Minibinder variants against SufBD

The binder covers a mostly helical surface of the SufBD protein, where exposed hydrophobic side chains lie among lysines, arginines and a few aspartates. The binder has 82 residues and meets this surface mainly through its second and third helices. All structures and outcomes here are computed, not measured, so real binding may differ.

Target sequence: MKENIVTKLTVKDDKYACALADKIIAESQETDEWYDYFDDFASLLNHPKSFVRNRVLYILAANAQWDEENRFDLIITDFLAHITDEKPITARQCIKALTQVGSAKPQYIPEILSCLRSADLSKYKDSMRPLIEKDIAETEKKLTDSNLLRSL

Starting binder: SLKETLQHILRPIEHMAKEVKGWKRAEVRTMAESFRALAEGGEYKDAAKVLRDAVKLARMLGVDKYAKLLRDLAEQFEDDTN

Backbone model:
Amino acid sequence: MKENIVTKLTVKDDKYACALADKIIAESQETDEWYDYFDDFASLLNHPKSFVRNRVLYILAANAQWDEENRFDLIITDFLAHITDEKPITARQCIKALTQVGSAKPQYIPEILSCLRSADLSKYKDSMRPLIEKDIAETEKKLTDSNLLRSL
Amino acid sequence: SLKETLQHILRPIEHMAKEVKGWKRAEVRTMAESFRALAEGGEYKDAAKVLRDAVKLARMLGVDKYAKLLRDLAEQFEDDTN
């Protein structure tokens, strides 16, 4: 089952791939069993299909709490690039997922905030830009509030 | 009217969201919000793309009755706004 996880998550339009991602995300909330596959999930961050990118953004965020080895150091730049993903919906998903990443790994909060504040949204349609701005503001607030509580 | 058309499309999407949990529900609702914003802003081609992505998501989530309904609604939306 865990062998060939990259192949299983990339099956085209497969109800199986979505159910597998959901299982991984749910189990990752409770155990570190999927963390051994962190590099496999990260290898899919730039997959051409936005649904695959969406899945692994959430999977990686759910596993951030188990990242004692700081494997996120190797992929955080690739993760943050999706703040301005070519697909606006994926950008919104990435921005929302960063709340969980920053909460679990506060050392990345300065870089996360820097990327959120400097995001160039000019490529998005006028109708979409306010939604992305709202998501950015919400994640900025959550991470700023979380960081203040942690430092107390 | 456009408002009535959007309500006709958005109701099934919200019903679909209520049948799923967690990240799946969040993704469905993000698509619904994005569809509404694009359609209200007159970006009909981009709104239709989001609606087609919602059809694919419904299939991936195993909620086939919504996939069929949304596919029919997407075709009608594309016809009405083309």

Each variant is made from, and compared with, the working design, meaning the best one so far. Changes always refer to binder residues.

W23K sharply reduces predicted binding. In the starting design, Trp23 on helix 2 lies against the target's Cys18, Ile25 and Tyr58 and hydrogen bonds to its Asp22. With lysine there is no reliable placement of the binder, probably because a thin, charged chain cannot replace the broad ring.

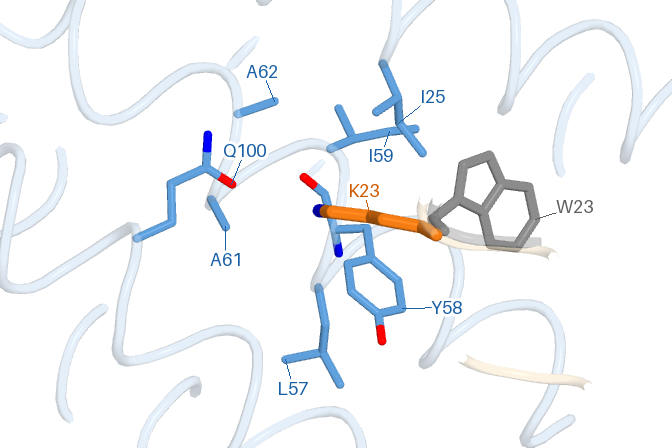
W23K laid onto the earlier pose, with the old side chain gray, the new one orange and target residues, including Ile25 and Tyr58, blue. These views use one predicted model apiece and draw its polar contacts as dashes; the discussion ignores those that don't recur across predictions.

With E33D and E43I together, predicted affinity falls steeply. Glu33 on helix 2 forms salt bridges with the target's Arg92 and Lys134, and Glu43, in the following loop, forms one with target Lys125. Aspartate shortens the reach of one charge and isoleucine removes the other. Either could explain why the modelled complex becomes uncertain.

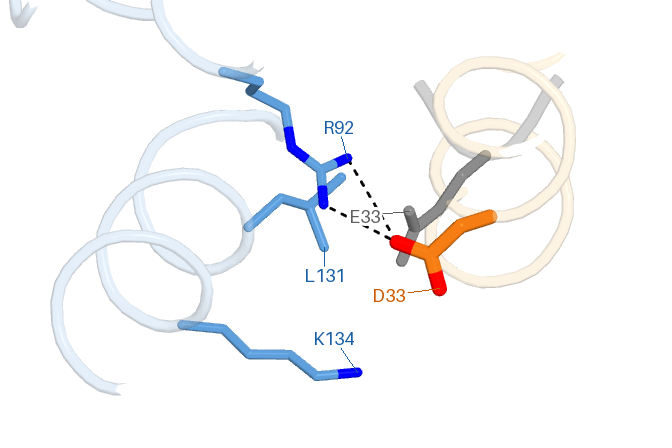
E33D with target Arg92, Leu131 and Lys134.

Pairing W23K with K24R greatly reduces predicted binding. Lys24 on helix 2 makes a salt bridge with target Asp22, which arginine could in principle keep, but the binder has no dependable position. Since W23K alone does similar damage, this says little about Arg24.

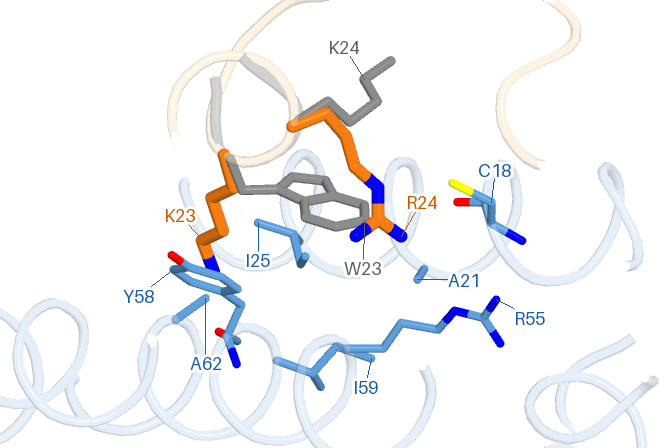
W23K and K24R laid onto the earlier pose, near target Cys18, Ile25, Arg55 and Tyr58.

A26E improves predicted binding and joins the working design. Ala26 on helix 2 only grazes target Gln93, whereas glutamate reaches target Lys96 and forms a salt bridge. The added charge pair is the likely source of the gain.

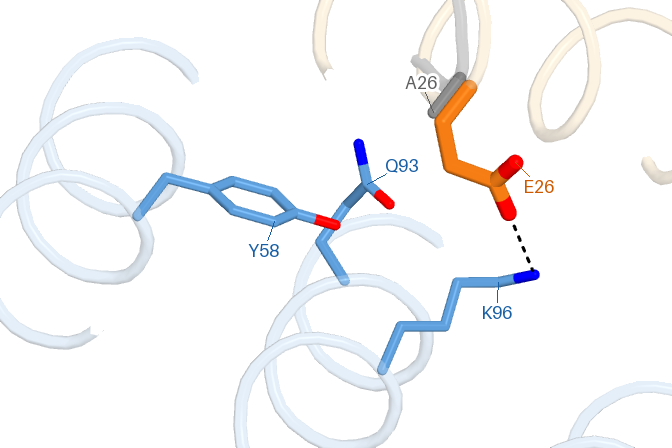
A26E with target Tyr58, Gln93 and Lys96.

Under E43K, predicted affinity falls a long way. The loop glutamate that pairs with target Lys125 becomes a positive residue, and the binder cannot be placed with confidence. Trading attraction for repulsion is a plausible cause.

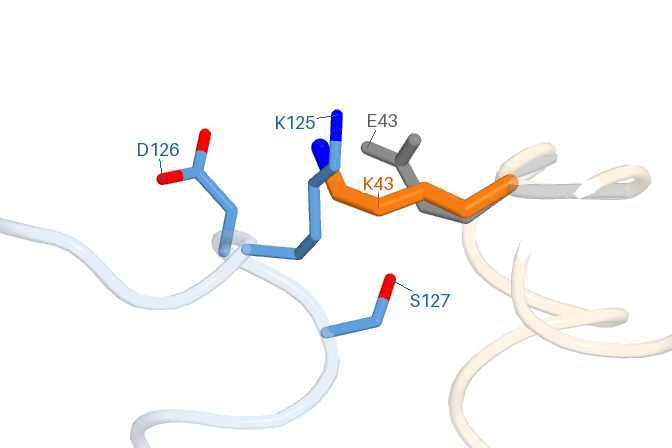
E43K laid onto the earlier pose, beside target Lys125, Asp126 and Ser127.

W23D leaves predicted binding much reduced. No trustworthy arrangement emerges, presumably because aspartate is too small and polar to cover the target's Ile25 and Tyr58. It would also bring a negative charge close to target Asp22.

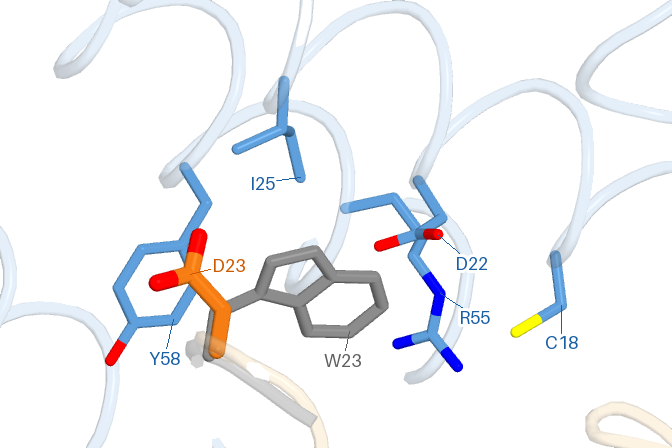
W23D laid onto the earlier pose, among target Cys18, Asp22, Ile25 and Tyr58.

Predicted affinity falls with S34F. Ser34 on helix 2 sits against the target's Ile89 and Met128 and hydrogen bonds to its Arg92. Phenylalanine lacks the hydroxyl and may be too bulky despite the hydrophobic neighbours, though the variant's structure is too uncertain to confirm this.

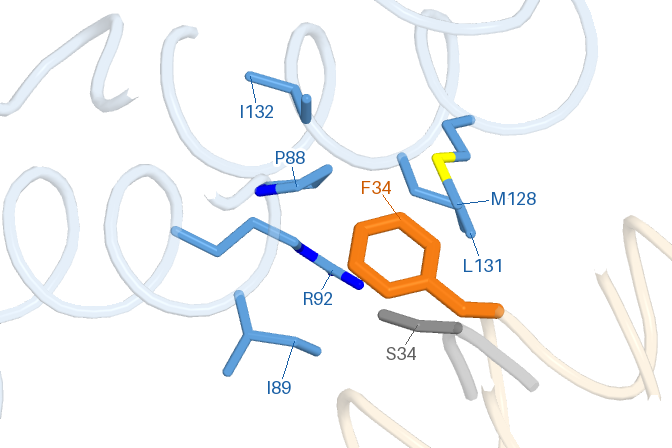
S34F with target Ile89, Arg92 and Met128.

E33M strongly reduces predicted binding. Methionine has roughly the length of glutamate but cannot form the salt bridges to target Arg92 and Lys134. The binder's position becomes doubtful, which suggests that this site needs the charge.

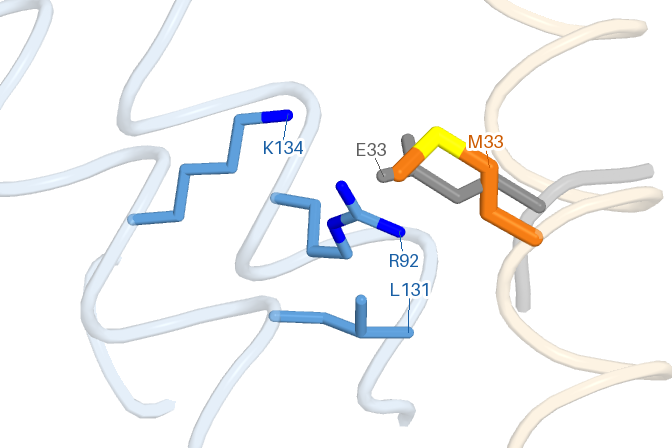
E33M beside target Arg92, Leu131 and Lys134.

After R59H, predicted binding is essentially unchanged, and the working design keeps arginine. Either side chain at this helix 3 position only brushes target Lys15. Binder Asp64 gains a salt bridge to that lysine, with no evident net benefit.

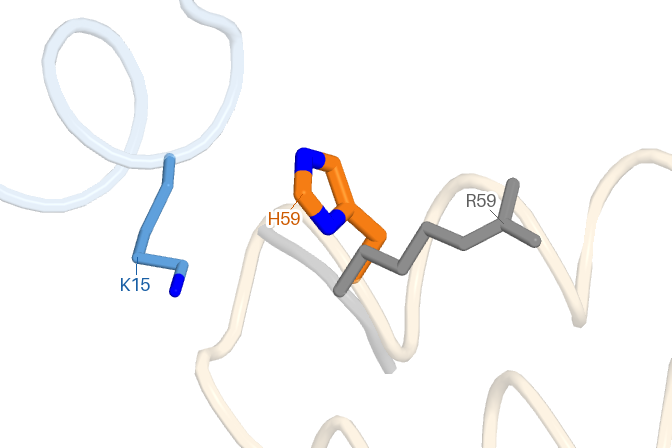
R59H with target Lys15.

Combining S34F and L57A makes predicted affinity fall sharply. Besides replacing the small serine, this trims Leu57 on helix 3, which rests on target Phe51. The fall is larger than with S34F alone, hinting that the leucine's hydrophobic contact matters, but there is no reliable complex to inspect.

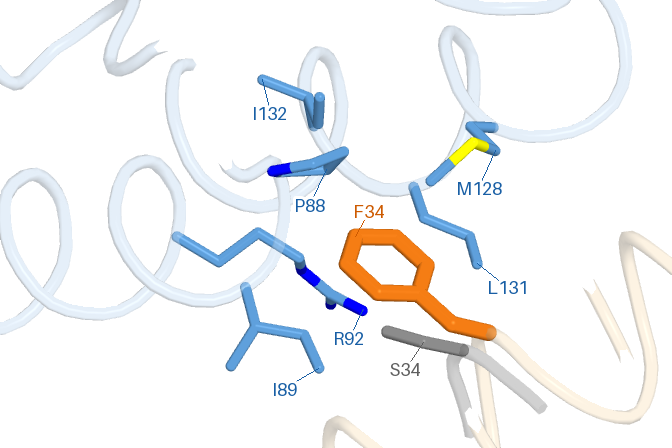
S34F amid target Ile89, Arg92, Met128 and Leu131.

For E33K with S34T, predicted binding is greatly reduced. Lysine would face the positive Arg92 and Lys134 of the target, while threonine keeps a hydroxyl but adds a methyl near target Ile89 and Met128. The binding arrangement is unresolved. Charge reversal seems the likelier cause, although threonine is not tested alone.

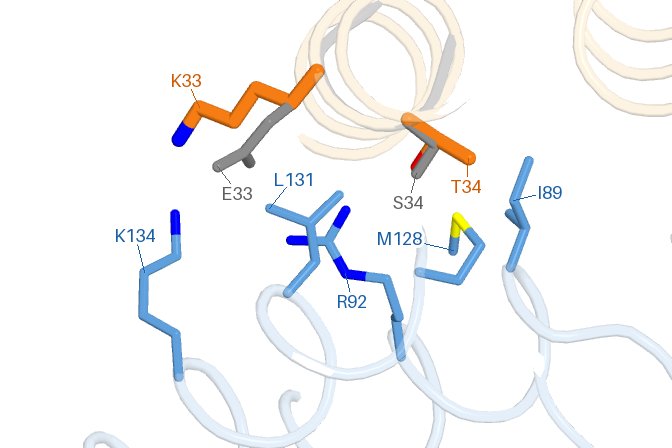
S34T and E33K laid onto the earlier pose, near target Ile89, Arg92, Met128 and Lys134.

M60I reduces predicted binding. On helix 3, isoleucine touches the same target residues as methionine, Asp14, Cys18 and Phe51, while binder Ser34 loses contact with target Ile89. A stiff, branched side chain may fit here less well than a flexible one.

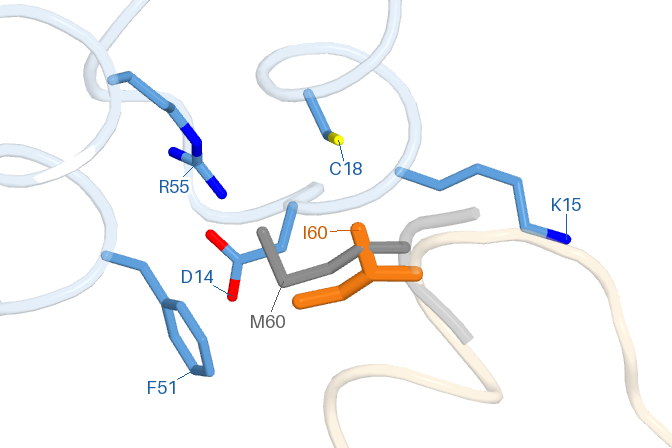
M60I with target Asp14, Cys18 and Phe51.

When W23D is combined with D46E, predicted affinity falls heavily. Asp46 on helix 3 forms a salt bridge with target Lys125, and glutamate preserves its charge. Losing the tryptophan is probably enough to explain the binder's uncertain placement, so the effect of Glu46 cannot be read here.

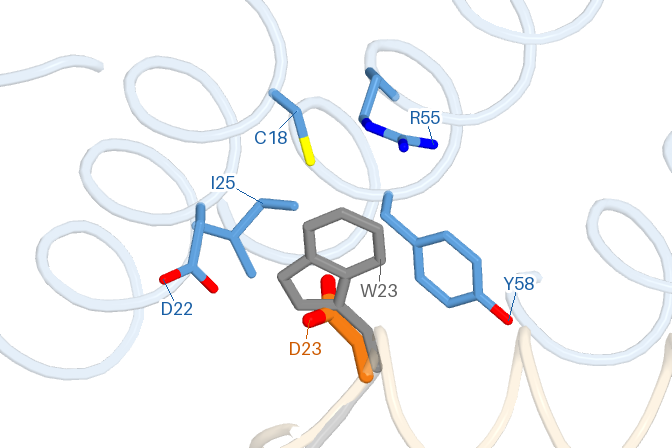
W23D laid onto the earlier pose, facing target Asp22, Ile25 and Tyr58.

K24R on its own greatly improves predicted binding and is carried forward. Arginine keeps the salt bridge to target Asp22, despite lying near the like charge of target Arg55. Elsewhere, binder Leu61 meets target Cys18 and binder Asp64 pairs with target Lys15. In exchange, the binder's Trp23 and Ser34 no longer press against target Asp22 and Ile89 respectively, and its Asp46 loses the salt bridge to target Lys125. Arginine's broader charged group may favor a slightly different seating, but these mixed shifts do not clearly explain so large a gain.

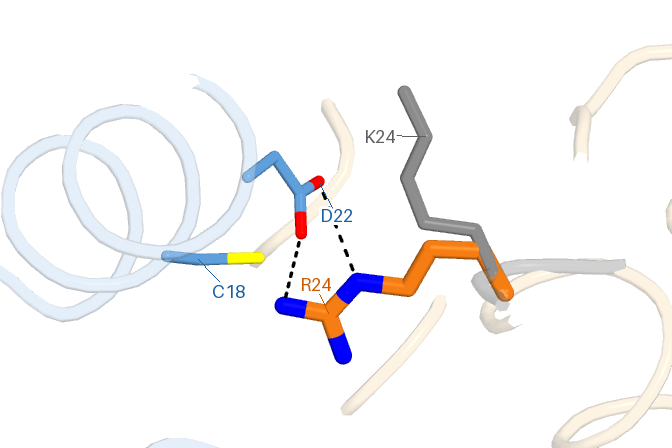
K24R with target Cys18 and Asp22.

With L57V and M60Q, predicted affinity falls. Val57 still touches target Phe51, but Gln60 keeps only the target's Asp14 and Cys18, and binder Met31 also leaves the ring. Thinner hydrophobic cover of Phe51 may outweigh the restored salt bridge from binder Asp46 to target Lys125, though neither change can be singled out.

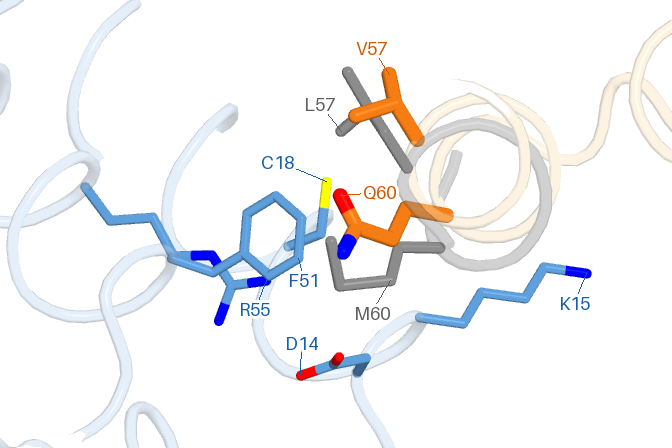
M60Q and L57V with target Asp14, Cys18 and Phe51.

E26H plus L38K reduces predicted binding severely. Histidine removes the negative charge beside target Lys96. Leu38 on helix 2 lies against the target's Lys125 and Met128, where lysine would add a charge of the same sign as its neighbour. The model cannot settle the binder's position, and either change could be responsible.

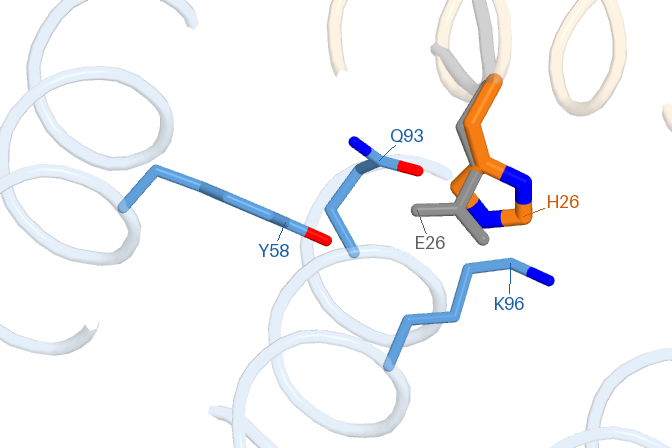
E26H laid onto the earlier pose, near target Tyr58, Gln93 and Lys96.

Predicted affinity rises with E4R and D46E, and both enter the working design. Position 4 on helix 1 makes no lasting target contact before or after, and Glu46 lies against target Lys125 as Asp46 does. The contacts do not explain the gain, and neither change can take the credit alone.

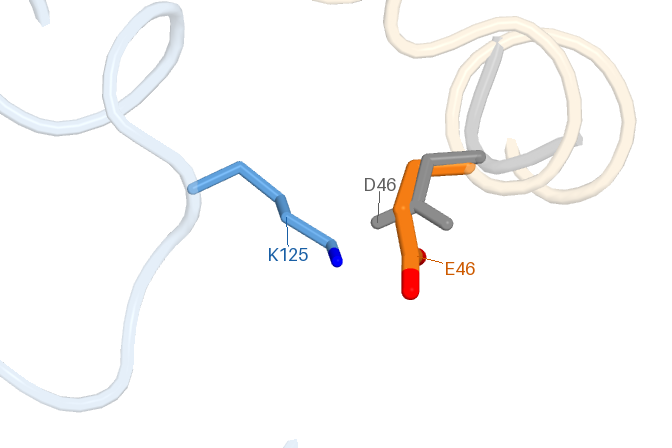
D46E with target Lys125.

D53E together with L61F leaves predicted binding far reduced. On helix 3, Asp53 forms a salt bridge with target Lys87, whereas Glu53 loses it and only skims the target's Phe51 and Ile89. Phe61 touches target Cys18 as leucine does. A few contacts form elsewhere, but binder Glu27 loses its hydrogen bond to target Asn54. The lost polar pairings may account for the fall, though the two changes are not separated.

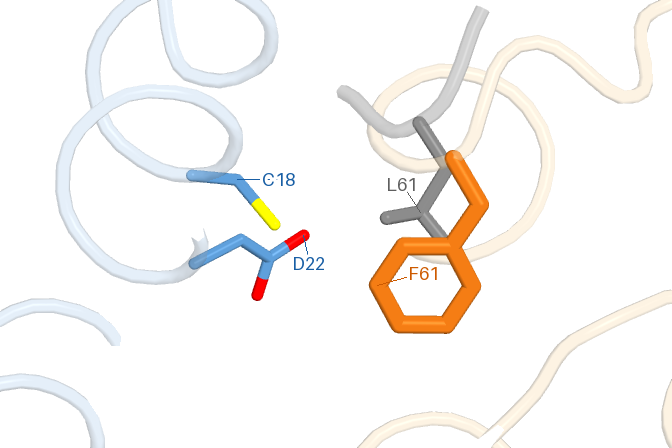
L61F with target Cys18 and Asp22.

The best design overall carries E4R, K24R, A26E and D46E. Its predicted binding is greatly improved over the start, and its interface is modelled with confidence.

Final binder: SLKRTLQHILRPIEHMAKEVKGWRREEVRTMAESFRALAEGGEYKEAAKVLRDAVKLARMLGVDKYAKLLRDLAEQFEDDTN

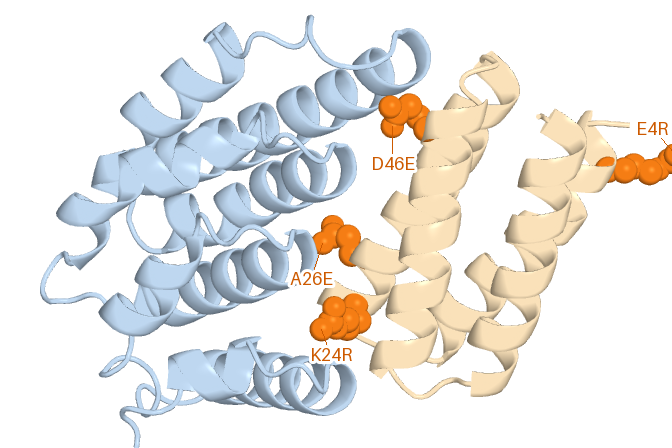
The whole final complex, with the target pale blue, the binder pale orange and side chains that differ from the start as orange spheres.

Against this target, the predictions favor a binder whose helix 2 lays a large aromatic, Trp23, over target Ile25 and Tyr58, with arginine preferred to lysine at position 24 opposite target Asp22. They favor acidic side chains facing the target's basic ones: binder Glu26 by Lys96, Glu33 at Arg92 and Lys134, Glu43 by Lys125 and, less certainly, Glu46 by Lys125 and Asp53 at Lys87. Target Phe51 appears best covered by hydrophobic residues, here the binder's Met31, Leu57 and Met60, while a small serine suits binder position 34.

The changes to avoid, as predicted, are a charged residue in place of Trp23, removing or reversing the charge of Glu33, reversing that of Glu43, a bulky ring at position 34 and isoleucine at position 60. Shortening Leu57, putting glutamine at position 60 and charging Leu38 also look unfavorable, but that evidence comes only from combined changes.